A nanobody against a Trueperaceae NUDIX hydrolase

The starting design is a nanobody of 115 residues, set against the strands and an acidic helix of a NUDIX hydrolase from Trueperaceae. All structures and binding effects here are computed predictions, not measurements.

Target: MSDEILFEGRVIRVAKRSGRWEVVFHAPAVCVLALRGERGREEVLLVEQLRPAVGQVTWELPAGLVDPGETPAAAARRELAEEVGLAGTLTQLAEVYSSPGFTDEKVTLFMATDLHTVARAGGDEGEEVAFAWRPLRETWARVAAGEVASSAPTLLGLTYALGRAGALAEPS

Starting design: EVQLVESGGGLVQAGESLRLSCAASGSDRGFLLMGWYRQPPGKQREGVAAISLKGTTFYAESVKGRFAISKANAKNTVYLQMNSLRPEDTAVYYCKVSRDFVTYWGQGTQVTVSS

In silico complex, binder last:
């Protein structure tokens, strides 16, 4: 297959592949599902941010790009520390293409456990990004209903979390 | 508690202008995103324009070039200047602001554009 590069930006490259398909090349990404709290009252770590591509404020799992030469696990660890000031044990849950109809972006979903605080790199300059622990069930319901803008990897991760919480064996 | 007060709606003829205003009270802090949505008669609510905390603007394609969003940070107020109005712009216009995982909506203001 041959690629004619139509645009080369800081974040993406766009090509016409074999004279027919418009393809967007994008670095791999990671997102992190972090849970805390007791059964029935779990909280999930979320980021609230403006996404210029859609012109909306979204609720998403902490996420970031995989740097050249970096493993997805290392990127997830780094992004969790940078965005929310947390570290922990990462377990890979899934690896998916975000939208293979036009882009090669791959997203790896991790679950983070054994969490502890670390120094956060963020500052006042990142006021368009906020983070908080949010009620898992309420968050899933609002995202699934479309009441707040989000991403497919975030809805996937919230659904994993809800399934694990519901699978906890409790006598009625 | 954040409260939103919209103003500036009304009845106008095609080609005229209106300026909508939305003041957010009950907060000293700015909003991550402030904007306007509209609901035309018998249709779903749709986004019109938005402006971020840092001043980045977004517009629906149907209003680009005719409408201009701006804000006054000191007053937590967002404005929508609507020029070259068309009958298709007839709708209830709603202010929307977002911060700290909370979204606030105004009550809506009617804009009616007659031919």

Numbering is sequential along each chain and follows no antibody scheme. In the binder's CDR3, Phe101 lies among target Leu46, Val47, Glu48, Trp59, Ala130, Phe131, Ala132 and Arg134, with a backbone hydrogen bond to Glu48. Leu32 and Leu33 of CDR1 cover the target around Val57. CDR2 stretches from target Leu50 to the helix at Glu127 and Glu128.

1. The first mutant combines Phe101 to Ile with Val102 to Phe. Phe101 occupies the site around target Trp59, while Val102 grazes target Glu48. What follows for predicted binding is severe impairment. No reliable pose emerges. Loss of the ring at 101 is a plausible cause, though neither edit is isolated.

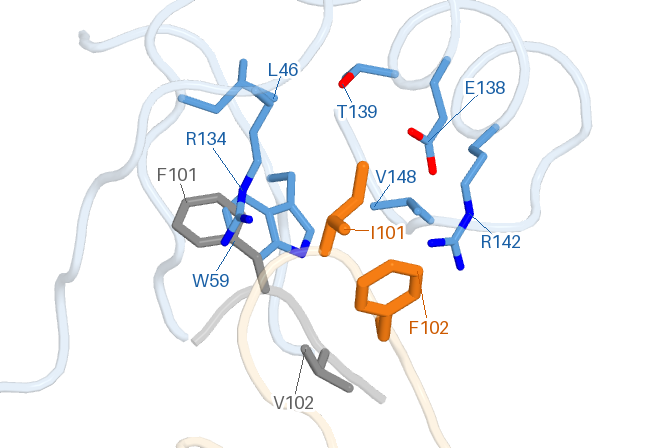
Phe101 to Ile and Val102 to Phe, old side chains gray and new orange, with target residues including Leu46, Trp59 and Arg134 in blue. Each close-up shows one of several predicted models, with close polar atoms joined by dashes; only those that persist from model to model count as bonds in the text.

2. Phe58 to Thr removes a CDR2 ring resting against target Leu50, Pro52 and Gly55. Of the current lead and this mutant, the better predicted binder is the lead, by far. The mutant cannot be placed with confidence, perhaps because, in this background, threonine covers too little nonpolar surface.

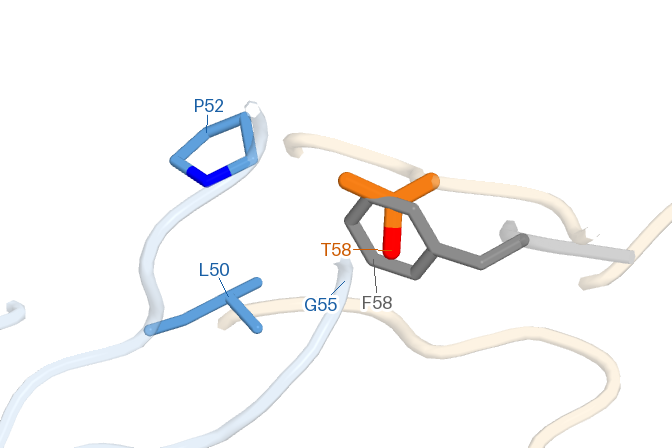
Phe58 to Thr beside target Leu50, Pro52 and Gly55.

3. Gly30 to Pro, at a CDR1 position without lasting target contact, accompanies Phe58 to Leu, which replaces that same ring. Modelling suggests that the pair hinders recognition. Leu58 keeps target Leu50 and Gly55 but loses Pro52. Either that loss or a proline-stiffened loop could be responsible.

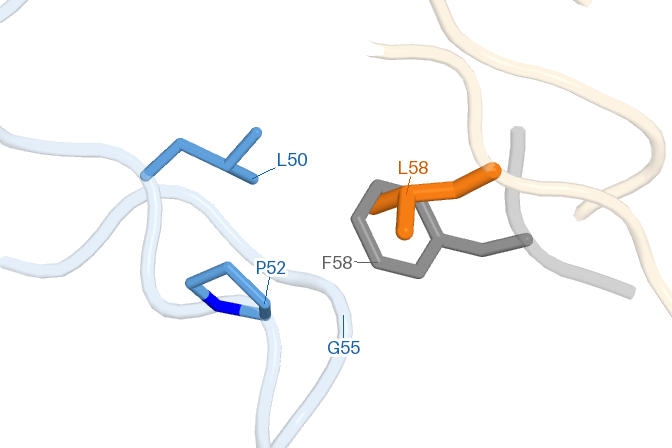
Phe58 to Leu with target Leu50, Pro52 and Gly55.

4. Thr103 to Glu puts a charge on a CDR3 residue with no steady target partner. For predicted binding, the edit is essentially inconsequential, and it is not kept. Glu103 only brushes target Glu147 and Val148, probably too lightly to matter.

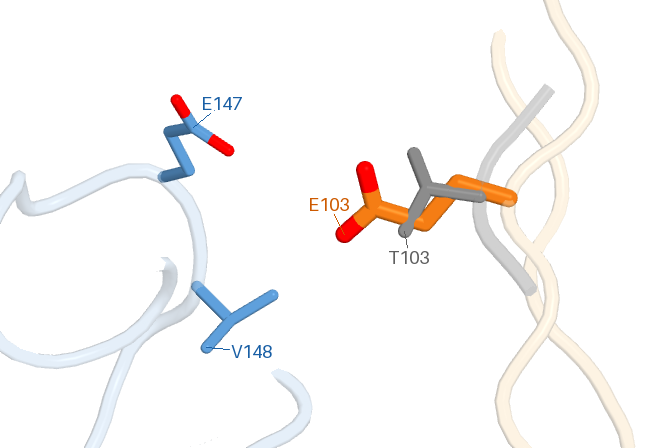
Thr103 to Glu near target Glu147 and Val148.

5. Leu33 to Val shortens a residue touching target Leu50, Gln56 and Val57, while Phe58 to Thr removes the ring beside target Pro52. Predicted affinity rises above that of the current lead, and both edits are carried forward. Val33 retains target Leu50 and Val57, and Thr58 meets Pro52 and Gly55. Since Thr58 alone fares badly, the positions appear coupled, the smaller valine perhaps letting the binder settle differently.

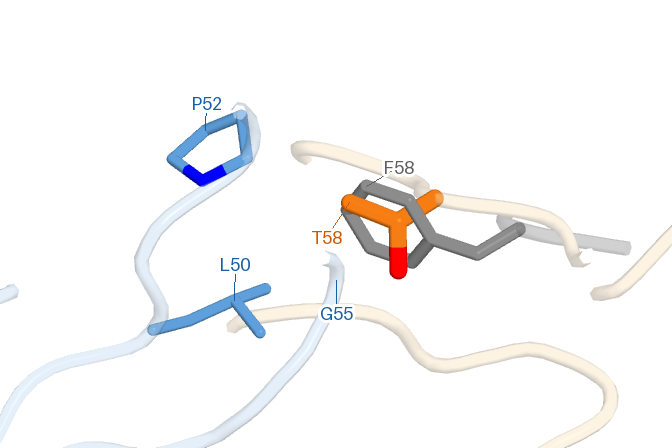
Phe58 to Thr in the double mutant, with target Leu50, Pro52 and Gly55.

6. Thr56 to Asn alters a CDR2 residue that skims target Leu50 and Pro52. With the current lead as baseline, the edit sharply lowers computed affinity. Asn56 skims target Glu128 instead. Such faint contacts do not explain so large an effect.

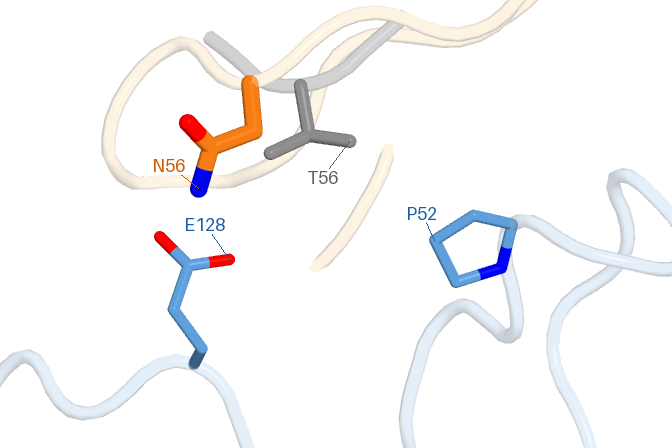
Thr56 to Asn with target Pro52 and Glu128.

7. The binder is changed by Phe101 to His, in the site lined by target Leu46, Trp59 and Ala132. The predicted consequence is a large loss of binding, with no dependable pose. Histidine is aromatic but smaller and more polar, so the site seems to need hydrophobic bulk as well as flatness.

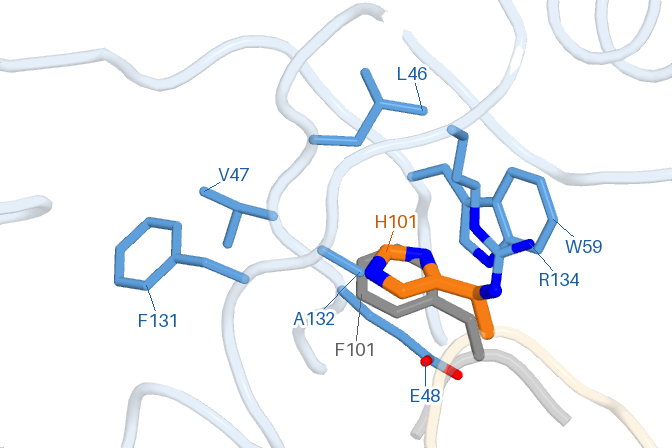
Phe101 to His among target Leu46, Trp59, Phe131 and Arg134.

8. Leu53 to Phe enlarges a CDR2 residue that now lies against target Gly126. Between mutant and current lead, the better predicted binder is the mutant, which becomes the lead. Phe53 rests on target Glu127 and makes a backbone hydrogen bond to Glu128. The ring may cover the glutamate's methylene groups while positioning the loop for that bond.

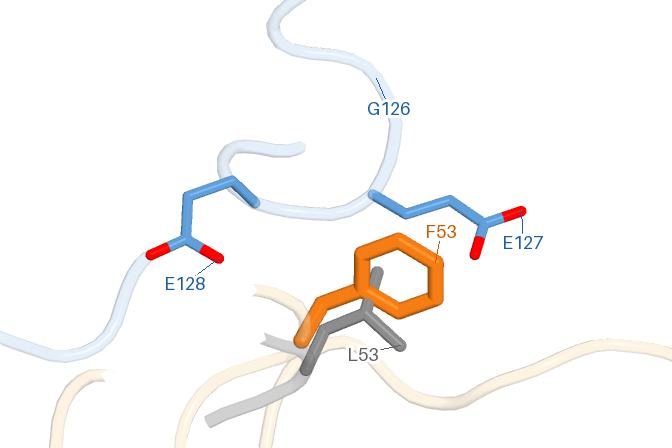
Leu53 to Phe beside target Gly126, Glu127 and Glu128.

9. Leu32 to Asn places an amide where leucine contacts target Glu48, Glu128 and Val129. The model suggests that this greatly hinders recognition, and it finds no convincing pose. Despite the acidic neighbours, the contact is probably nonpolar, making an amide costly to bury.

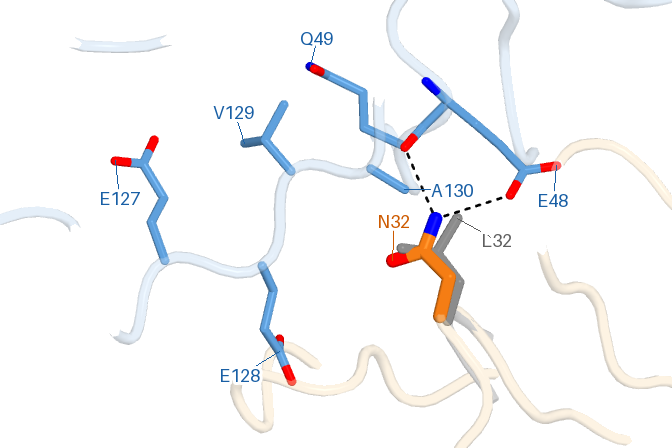
Leu32 to Asn with target Glu48, Glu128 and Val129.

10. Ala50 to Tyr enlarges a small CDR2 residue touching the target's Leu50. For modelled binding, the edit is very harmful. Tyr50 keeps that contact and hydrogen-bonds to the backbone of target Gly55, but binder Thr58 loses its hold on Gly55. Crowding likely outweighs the added bond.

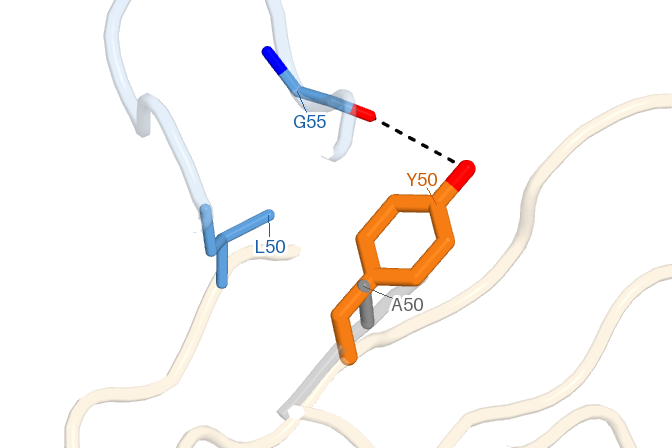
Binder Ala50 to Tyr with target Leu50 and Gly55.

11. Gly30 to Glu changes a residue lacking steady contact, and Ser98 to Thr adds a methyl where CDR3 grazes target Glu48 and Val57. Affinity is expected to climb above that of the current lead, and both edits are kept. Thr98 sits against target Glu48, while Glu30 finds no lasting partner. Closer packing is a plausible reason, but Glu30 could contribute through loop shape.

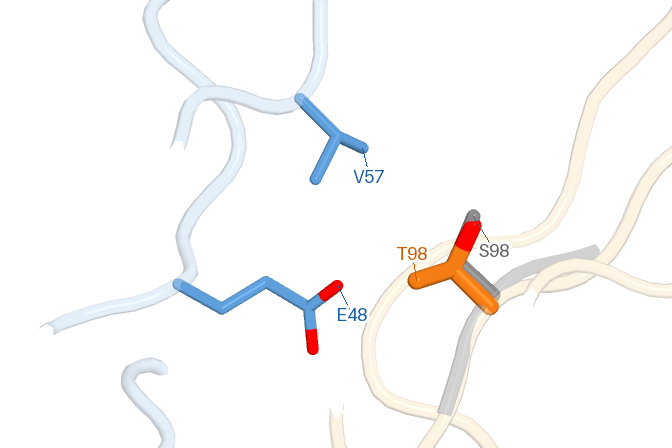
Ser98 to Thr beside target Glu48 and Val57.

12. Phe53 to Leu and Thr98 to Ser restore two starting residues, at positions contacting target Glu127 and Glu48 respectively. Relative to the current lead, the pair lowers predicted affinity. Both restored residues make only glancing contacts, which fits a preference for the fuller side chains without showing which matters more.

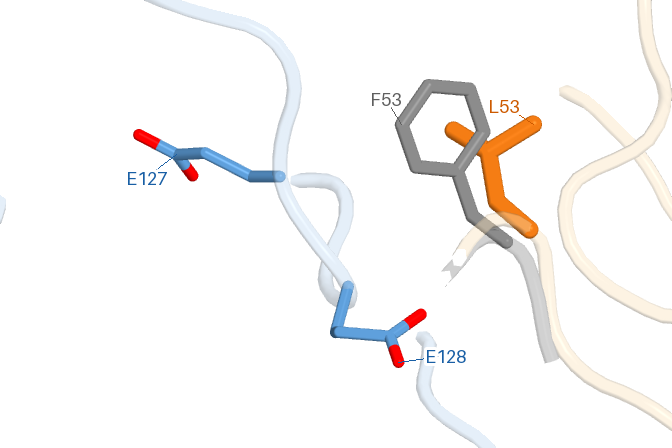
Phe53 to Leu near target Glu127 and Glu128.

13. Lys54 to His is paired with Phe101 to Gln. Lys54 forms a salt bridge with target Glu125 and hydrogen bonds with Asp124 and Glu128, and Phe101 fills the site at target Trp59. Severe impairment is predicted to follow. No trustworthy pose is found. Losing the charge, the hydrophobic ring or both could account for this.

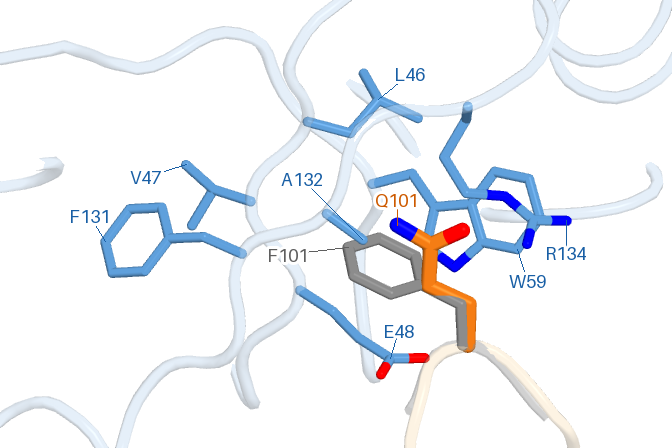
Phe101 to Gln, overlaid on the current lead's pose, with target Leu46, Trp59 and Phe131.

14. Leu32 to Ile reshapes a residue touching target Glu48, Glu128, Val129 and Ala130, while Asp100 to Asn neutralizes one that brushes Glu48. Of the two designs, the current lead is the better predicted binder. Ile32 loses target Val129 and Ala130, and Asn100 only grazes Glu48 and Ala130. Branching nearer the backbone may fit less well at 32, though the edits are not separated.

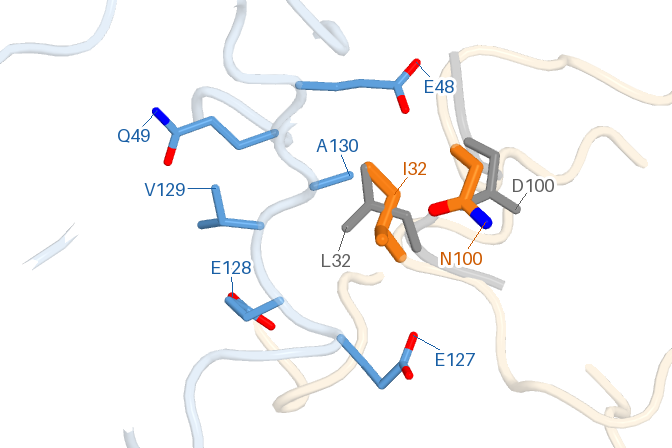
Leu32 to Ile and Asp100 to Asn with target Glu48, Glu128, Val129 and Ala130.

15. Phe53 to Leu and Phe101 to Ile replace the rings facing target Glu127 and Trp59 with aliphatic groups. Modelling suggests that recognition suffers greatly, and the pose is left uncertain. The result echoes the other Phe101 mutants, although Leu53 may add to the loss.

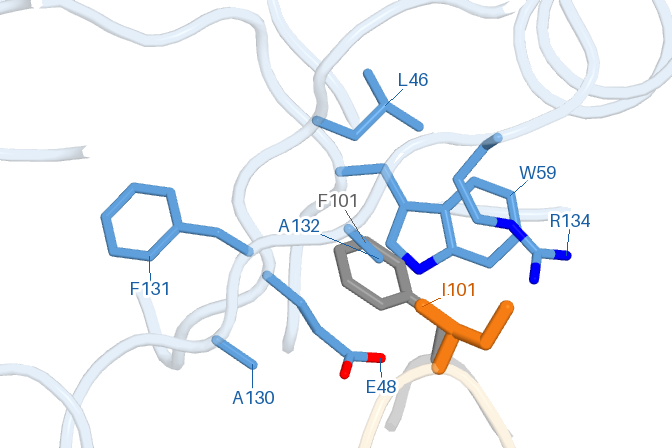
Phe101 to Ile, overlaid on the current lead's pose, with target Leu46, Trp59 and Ala132.

16. Leu32 to Ile, beside target Val129 and Ala130, comes with Ser52 to Lys, at a CDR2 serine that touches target Leu50 and hydrogen-bonds to Glu128. For predicted binding, the combination is very harmful, and no credible pose results. Lysine may be too long to replace serine despite its complementary charge, but Ile32 may share the blame.

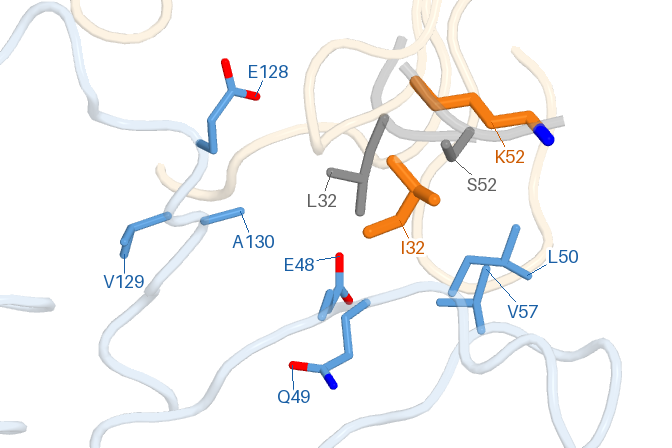
Leu32 to Ile and Ser52 to Lys with target Glu48, Leu50, Glu128 and Val129.

The best design is mutant 11, predicted to bind far better than the start and modelled with a confident interface. It carries Gly30 to Glu, Leu33 to Val, Leu53 to Phe, Phe58 to Thr and Ser98 to Thr.

Final design: EVQLVESGGGLVQAGESLRLSCAASGSDREFLVMGWYRQPPGKQREGVAAISFKGTTTYAESVKGRFAISKANAKNTVYLQMNSLRPEDTAVYYCKVTRDFVTYWGQGTQVTVSS

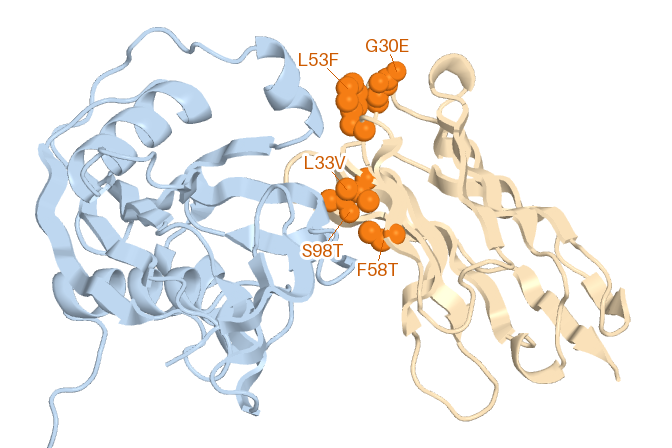
The final complex, target pale blue and binder pale orange, with side chains that differ from the start as orange spheres.

The predictions favor a binder anchored by two hydrophobic residues: Phe101 in the site around target Trp59, and Leu32 reaching target Val129 and Ala130. Along the acidic helix, they favor an aromatic ring at binder position 53. The best design also keeps a small hydrogen-bonding Ser52 and a positive Lys54, though neither is varied alone.

Around target Leu50, compact side chains are preferred: Ala50, and Val33 together with Thr58. Threonine is favored over asparagine at 56, and Thr98, introduced alongside Glu30, appears to suit target Glu48. The predictions argue against replacing Phe101, putting a polar amide at 32, crowding binder position 50, or adopting Thr58 while Leu33 remains.